# Reshaping a minibinder against TraY

The target was TraY, a relaxosome protein from Escherichia coli. Its site comprised helices, loops and strands, including an acidic stretch near the C-terminus.

Target sequence: MKRFGTRSATGKMVKLKLPVDVESLLIEASNRSGRSRSFEAVIRLKDHLHRYPKFNRAGNIYGKSLVKYLTMRLDDETNQLLIAAKNRSGWCKTDEAADRVIDHLIKFPDFYNSEIFREADKEEDITFNTL

Starting 65-residue minibinder: NNMITTRVRAHFKGKVYKVIIEEVELSGRSFIMYDFKGKYFIIIGKSRKEAREKFLKVILQEIKQ

Predicted structure:
């Protein structure tokens, strides 16, 4: 049974670690939308978890030497989706959230129904010289 | 802002490694995103050239592992 009258205590605080270049994307997005940076990150994380429940992430993010921290307060649904996602990926909750927010900022720079225009697929051959 | 999807065939020591990369420029930065060997990568550069140079270094390291 959930406790009555403790809404502020039921929110789950999650730190978001962003490379400084990505923080600039978040700041610009929040300025255009009029949302706070924290709220911008939260709605993007929630949308990403719904769009890509099986987001296959394990990579590293370049630019890690200069990181900024931001605290998100997650509702129960978003928190549970994030826990399920991190358990699947094997990463910690904070890294899972950061990777998803970064991916969302790149794919949806203005999150209010705008999408990035996609060009036709291309093919390329790259040869690494072993000598 | 245009996202370019490229199917890359990387040749190393007579083997071909396939990776699909997505490239986009946003807010004065260049991004390359891809999955390889069960990992997801996001490369950030100050230009398309720098992002590509970083991608080449990272993907080669992953191929060698």
């Amino acid at each position: 049974m959930k406790r009555f009258g403790t809404r502020s205590a039921t929110g789950k605080m999650v730190k978001l670690k962003l490379p400084v270049d990505v923080e600039s994307l978040l700041i610009e997005a929040s300025n255009r939308s009029g949302r706070s940076r924290s709220f911008e990150a939260v709605i993007r994380l929630k949308d990403h978890l719904h769009r890509y429940p099986k987001f296959n992430r394990a990579g590293n993010i370049y630019g890690k030497s200069l990181v900024k921290y931001l605290t998100m307060r997650l509702d129960d649904e978003t928190n549970q989706l994030l826990i399920a996602a991190k358990n699947r990926s094997g990463w910690c909750k904070t890294d899972e959230a950061a990777d998803r927010v970064i991916d969302h900022l790149i794919k949806f720079p203005d999150f209010y129904n705008s999408e990035i225009f996609r060009e036709a697929d291309k093919e390329e051959d790259i040869t690494f010289n072993t000598l | 802002n245009n996202m370019i999807t490229t199917r890359v065939r990387a040749h190393f020591k007579g083997k071909v490694y396939k990776v699909i990369i997505e490239e986009v420029e946003l807010s004065g930065r260049s991004f390359i995103m891809y999955d390889f060997k069960g990992k997801y990568f996001i490369i950030i550069g100050k230009s398309r050239k720098e992002a590509r140079e970083k991608f080449l270094k990272v993907i080669l390291q992953e191929i060698k592992q």

All structures and effects on binding here are a prediction model's presumably reasonable guesses, not measurements. Each mutant was made from the incumbent, the best binder so far, and its substitutions were kept only if it did better.

## Mutant 1

With histidine in place of Asn2 and arginine in place of Tyr40, predicted binding showed a gain over the starting design, which had no reliable pose. His2 met target Phe117 and Glu119, while Arg40 formed a salt bridge with target Asp103. Either could have anchored this new incumbent.

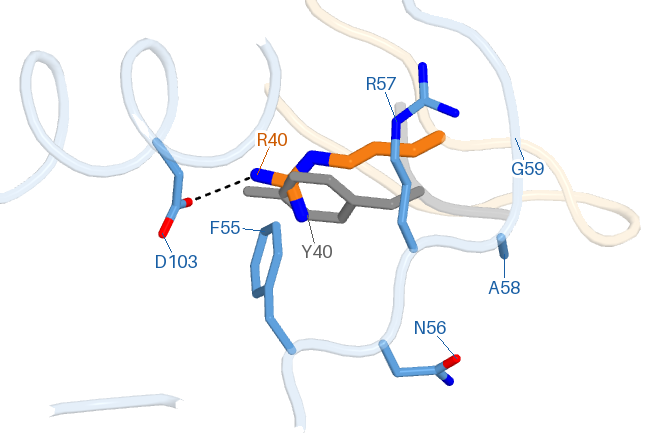
Arginine (orange) in place of Tyr40 (gray), with target residues including Arg57 and Asp103 (blue). Each close-up shows one of several predicted models, with close polar atoms joined by dashes; a bond that most other predictions lack is treated as absent in the text.

## Mutant 2

Phenylalanine in place of Met3 and isoleucine in place of Val8 had a neutral influence on modelled binding. On the binder's first strand, Phe3 reached target Ile106 and Lys107, and Ile8 still touched target Ile126. Salt bridges lost elsewhere may have offset the new packing.

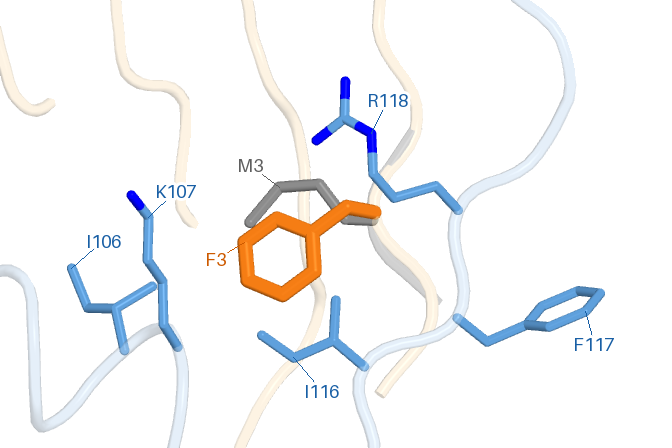
Phenylalanine in place of Met3, with target Ile106, Lys107 and Ile116.

## Mutant 3

With phenylalanine in place of Met3, leucine in place of Lys54 and lysine in place of Leu56, computed binding came out about equal to the incumbent's. The pose shifted, and Phe3 lacked methionine's backbone bonds to target Phe117 and Glu119. On the binder's helix, Leu54 grazed target Gly59, while Lys56 preserved leucine's packing.

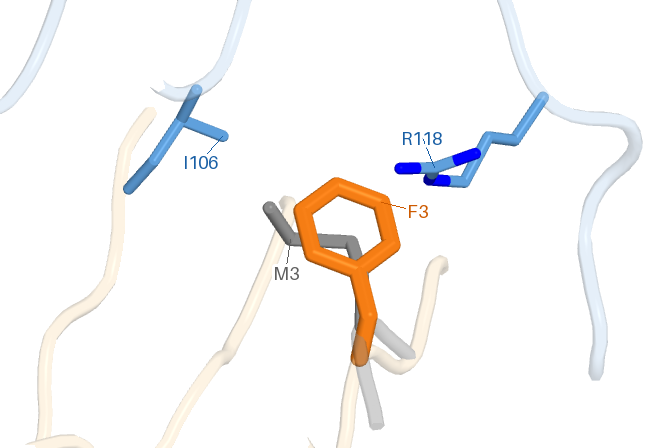
Phenylalanine in place of Met3 near target Ile106 and Arg118, with the old binder overlaid on the new pose.

## Mutant 4

Isoleucine in place of Val8 and tryptophan in place of Phe55 conserved the predicted affinity. The larger ring rested on target Ile126, which phenylalanine had only brushed, but binder Arg9 lost its salt bridge to target Glu123, perhaps cancelling any benefit.

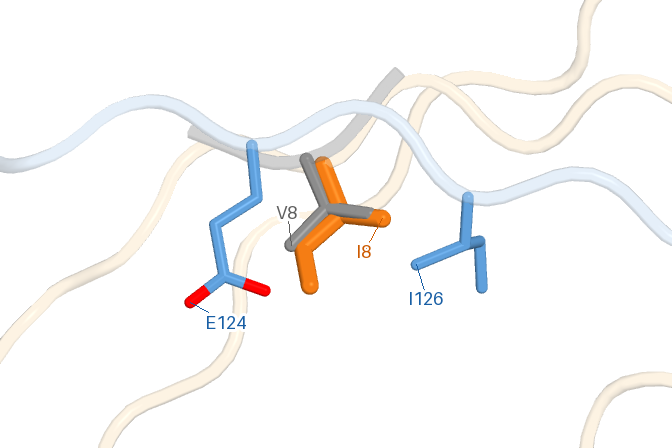
Isoleucine in place of Val8, with target Glu124 and Ile126.

## Mutant 5

Lysine in place of Arg9 was predicted to make the binder less potent. Arginine had bridged target Glu123 and Asp125 from the first strand, and with lysine no dependable pose emerged. Since the charge was unchanged, the broad guanidinium group probably mattered for engaging both carboxylates.

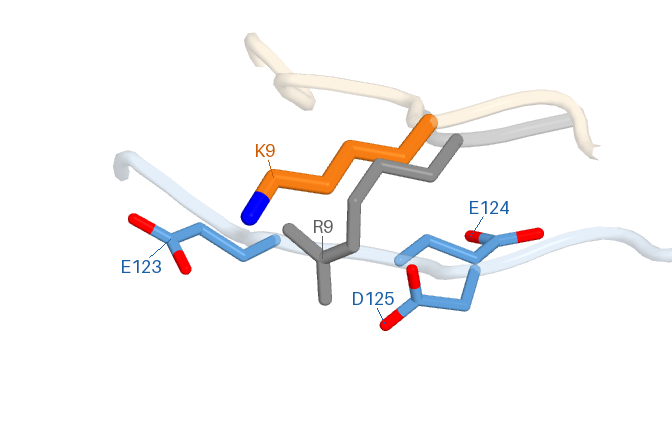
Lysine in place of Arg9, with target Glu123, Glu124 and Asp125.

## Mutant 6

Given phenylalanine in place of Met3, threonine in place of Val24, leucine in place of Lys54 and tryptophan in place of Phe55, the design became a far tighter predicted binder and the incumbent. Phe3 gained target Ile106 while keeping its backbone bonds, Leu54 found target Tyr62, and Trp55 lay against target Ile126. Thr24, the only untried substitution, merely skimmed target Ile106. The hydrophobic contacts may have cooperated, but no single change can be credited.

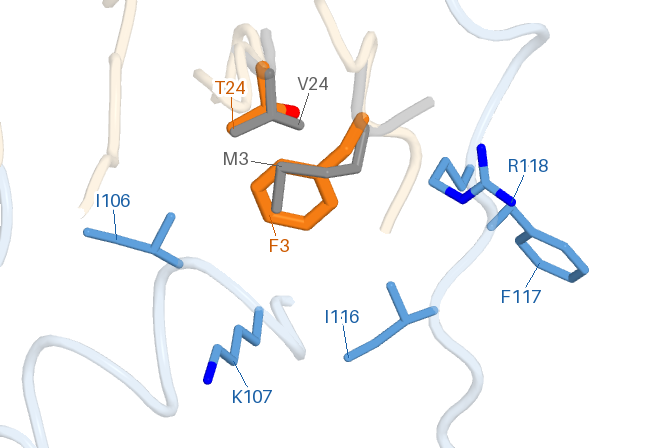
Phenylalanine in place of Met3 and threonine in place of Val24, with target Ile106 and Ile116.

## Mutant 7

For leucine in place of Asn1, the computed result was a loss in binding. Asparagine had hydrogen-bonded to the backbone of target Ile106, which leucine could only lean against. The pose moved and binder Phe3 lost its strand pairing, suggesting that Asn1 had pinned this end.

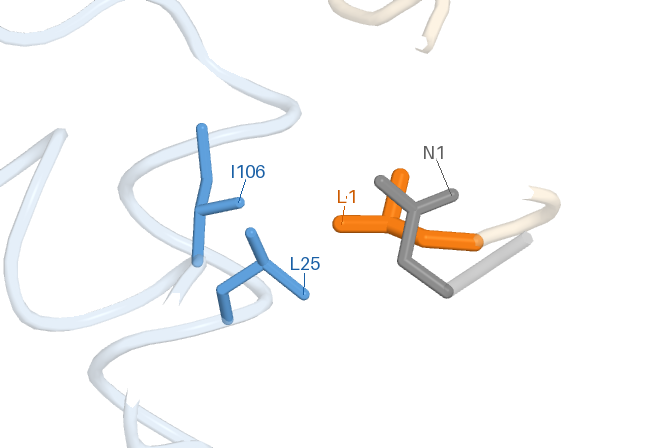
Leucine in place of Asn1 near target Leu25 and Ile106, with the old binder overlaid on the new pose.

## Mutant 8

Tryptophan in place of Thr5 neither favored nor disfavored predicted binding. The backbone bond to target Lys122 survived, and the indole added packing on target Arg118 and Asp121. Covering such charged residues apparently offered little.

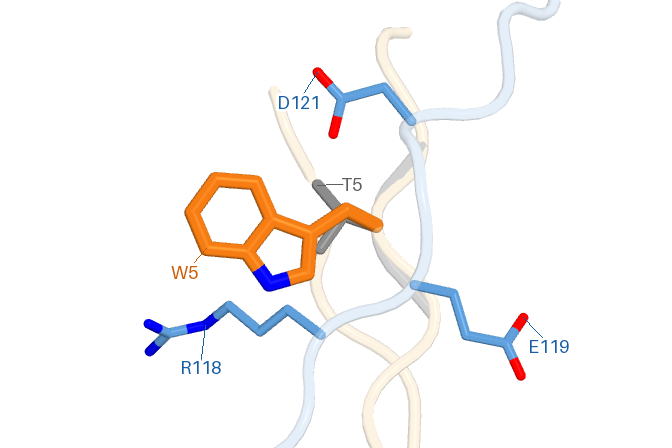
Tryptophan in place of Thr5, with target Arg118 and Asp121.

## Mutant 9

With aspartate in place of Ile4, histidine in place of Arg29 and phenylalanine in place of both Ile43 and Val58, modelled binding came out far weaker, without a credible pose. Ile4 had touched target Lys122, Arg29 had paired with target Asp21, and the other two had packed against target Tyr62. Lost charge pairing and crowding were both plausible causes.

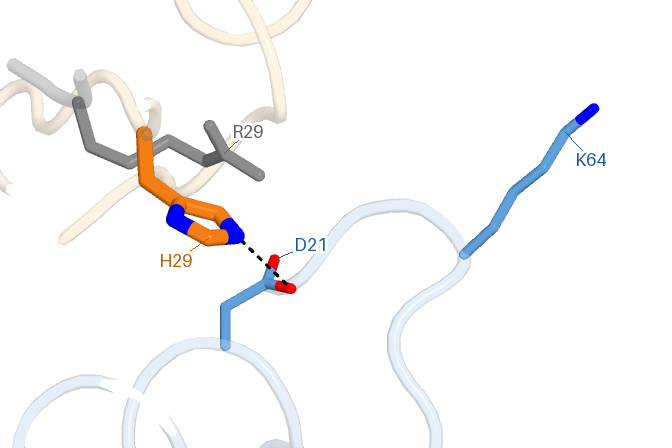
Histidine in place of Arg29, with target Asp21 and Lys64.

## Mutant 10

Lysine in place of His2, methionine in place of Phe3, tyrosine in place of Arg40 and aspartate in place of Gln61 compromised the expected affinity. Lys2 gained a salt bridge to target Glu119, but Tyr40 reduced the one with target Asp103 to a hydrogen bond, and Met3 lost target Ile116. Either loss could have contributed, whereas position 61 made no lasting contact.

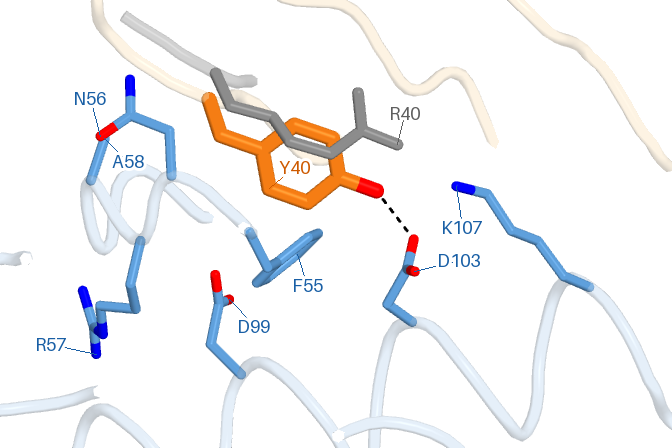
Tyrosine in place of Arg40, with target Phe55 and Asp103.

## Mutant 11

Asparagine in place of Thr6, glutamine in place of Arg7, lysine in place of Val8 and glutamine in place of Phe41 rendered the binder far less potent in the prediction, leaving its pose uncertain. Arg7 had paired with target Asp121, and Val8 and Phe41 had covered target Ile126 and Tyr62, respectively. The replacements probably sacrificed both charge pairing and hydrophobic packing.

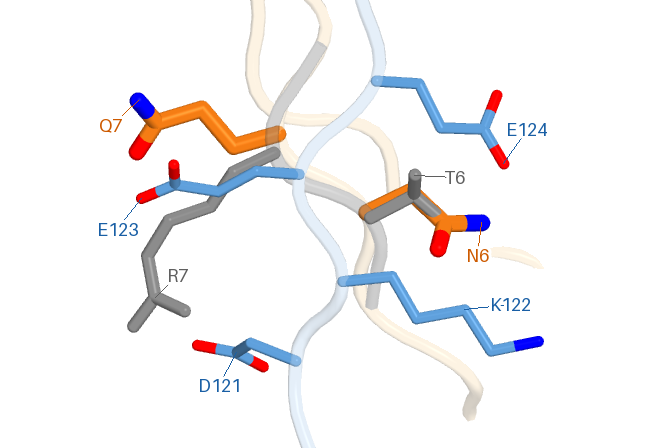
Glutamine in place of Arg7 and asparagine in place of Thr6, with target Asp121 through Glu124.

## Mutant 12

With tyrosine in place of His11, the design became neither a tighter nor a weaker predicted binder. Packing replaced the hydrogen bond to target Asp125, while backbone pairing with target Ile126 and Phe128 persisted, which may explain the tolerance.

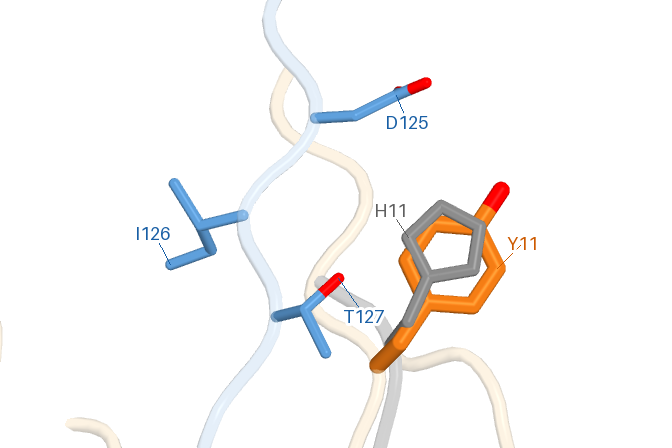
Tyrosine in place of His11, with target Asp125 and Thr127.

## Mutant 13

For lysine in place of Arg9 and glutamine in place of Ile44, the result was a large loss in computed binding. Lys9 kept its backbone bonds but neither salt bridge. On the binder's fourth strand, Gln44 traded backbone pairing with target Tyr62 for target Ala58 as the pose shifted. Both strands' attachments seemed to suffer.

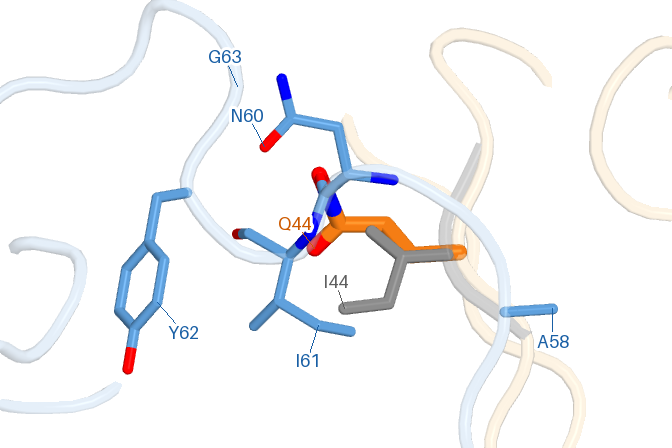
Glutamine in place of Ile44 near target Ala58, Ile61 and Tyr62, with the old binder overlaid on the new pose.

## Mutant 14

Tryptophan in place of Ile44 disfavored modelled binding. Isoleucine had fitted against target Asp21 and Ile61, and without it the backbone pairing again slipped from target Tyr62 to Ala58. The indole was presumably too bulky for the original arrangement.

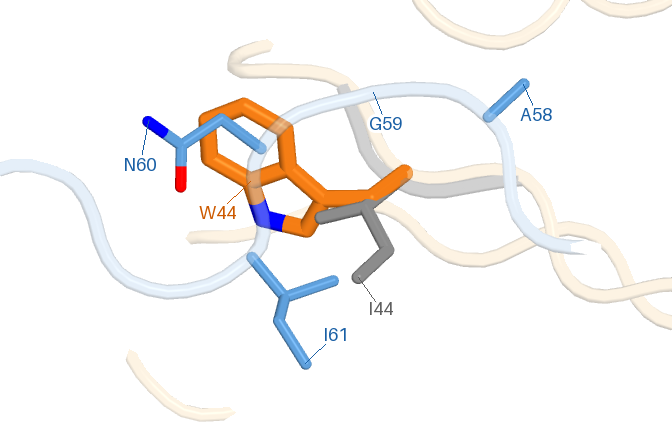
Tryptophan in place of Ile44 near target Ala58 through Ile61, with the old binder overlaid on the new pose.

## Mutant 15

With isoleucine in place of Val8, glutamate in place of Lys13 and lysine in place of Leu56, predicted binding came out far stronger, making this the incumbent. The three positions kept their respective target partners, Ile126, Thr130 and Phe128. Binder Ala10 switched from target Ile126 to Phe128, but such modest contact changes did not explain the gain.

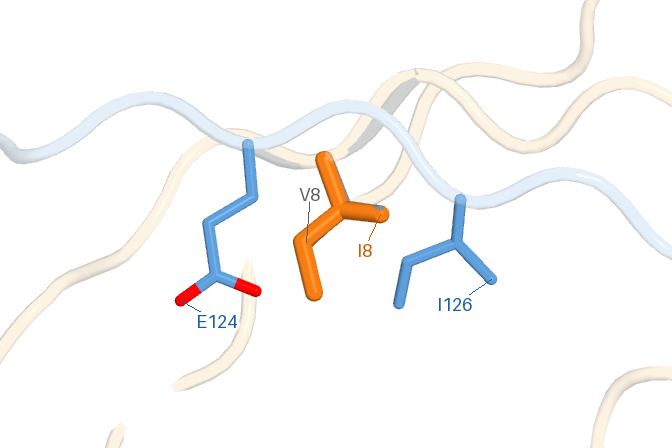
Isoleucine in place of Val8, with target Glu124 and Ile126.

## Mutant 16

Aspartate in place of Glu22 slightly improved the computed affinity and was carried forward. Both acids reached from the binder's second strand to form a salt bridge with target Arg118. The shorter side chain may have given up less freedom in doing so.

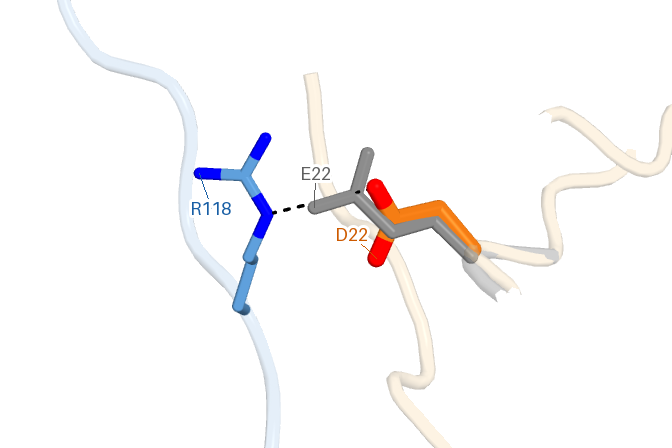
Aspartate in place of Glu22, with target Arg118.

## Mutant 17

Lysine in place of His2 and tyrosine in place of both His11 and Ser30 were predicted to leave the binder less potent. Lys2 paired with target Glu119 but left target Phe117, Tyr11 lost the hydrogen bond to target Asp125, and Tyr30 found no stable partner. Tyr11 alone had been tolerated earlier, hinting at the other substitutions or the combination.

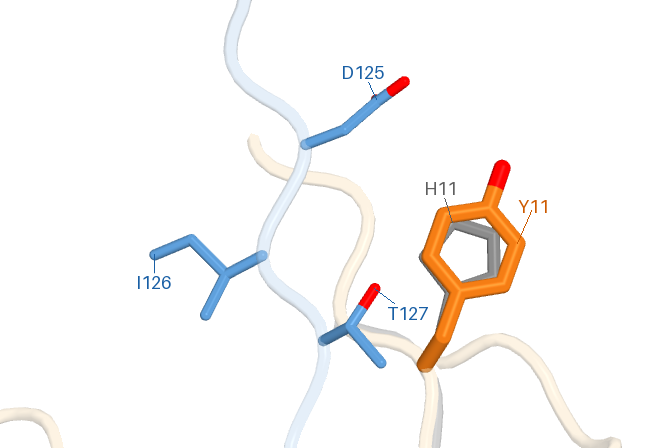
Tyrosine in place of His11, with target Asp125 through Thr127.

## Mutant 18

Given methionine in place of His2, phenylalanine in place of Arg40 and leucine in place of Ile42, the design became a far weaker predicted binder. Met2 lost the hydrogen bond to target Glu119. Phe40 gave up the salt bridge to target Asp103 and a hydrogen bond to the backbone of target Arg57. Leu42 kept its strand pairing, so the polar losses seemed the likelier cause.

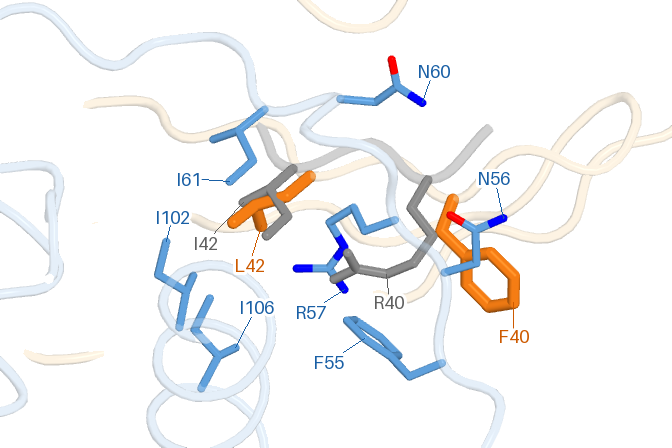
Leucine in place of Ile42 and phenylalanine in place of Arg40, with target Arg57, Ile61 and Ile106.

## Mutant 19

For tyrosine in place of His11 and histidine in place of Ile44, modelled binding showed a large loss. Tyr11 behaved as before, whereas His44 hydrogen-bonded to target Asp99 and paired with target Ala58 in a shifted pose. Every replacement for Ile44 had produced this slip, suggesting that isoleucine's shape held the register.

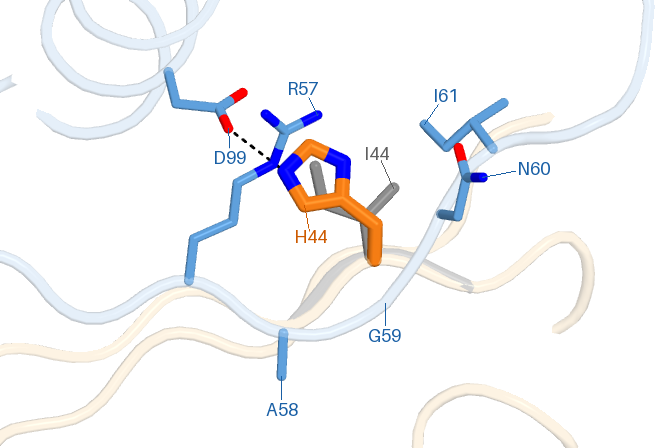
Histidine in place of Ile44 near target Ala58 and Asp99, with the old binder overlaid on the new pose.

## What TraY wants from a binder

The best design was mutant 16, which also carried the substitutions of mutants 1, 6 and 15.

Final sequence: NHFITTRIRAHFEGKVYKVIIDETELSGRSFIMYDFKGKRFIIIGKSRKEARELWKKVILQEIKQ

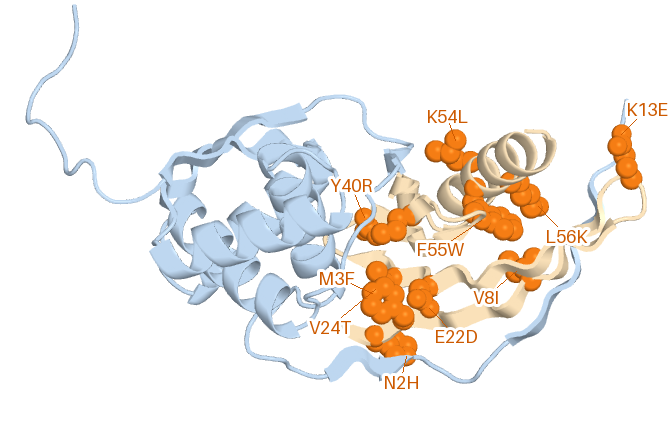
The final complex, with the target pale blue, the binder pale orange and side chains differing from the start as orange spheres.

The predictions favored a binder pairing its first strand along target Glu115 to Phe128 and its fourth with target Asn60 to Tyr62. Complementary charges accompanied this pairing: binder Arg7 and Arg9 faced target Asp121, Glu123 and Asp125, binder Arg40 met target Asp103, and binder Asp22 met target Arg118. Hydrophobic side chains completed the fit, with binder Phe3 on target Ile106, binder Ile8 and Trp55 on target Ile126, and binder Phe41, Ile43, Leu54 and Val58 around target Tyr62.

Single substitutions most clearly supported keeping the binder's polar Asn1, long, basic Arg9 and compact, branched Ile44, while positions 5 and 11 tolerated larger aromatics. The predictions argued against lysine at 9, bulky or polar residues at 44, and combinations that stripped out interface arginines or made hydrophobic contacts polar.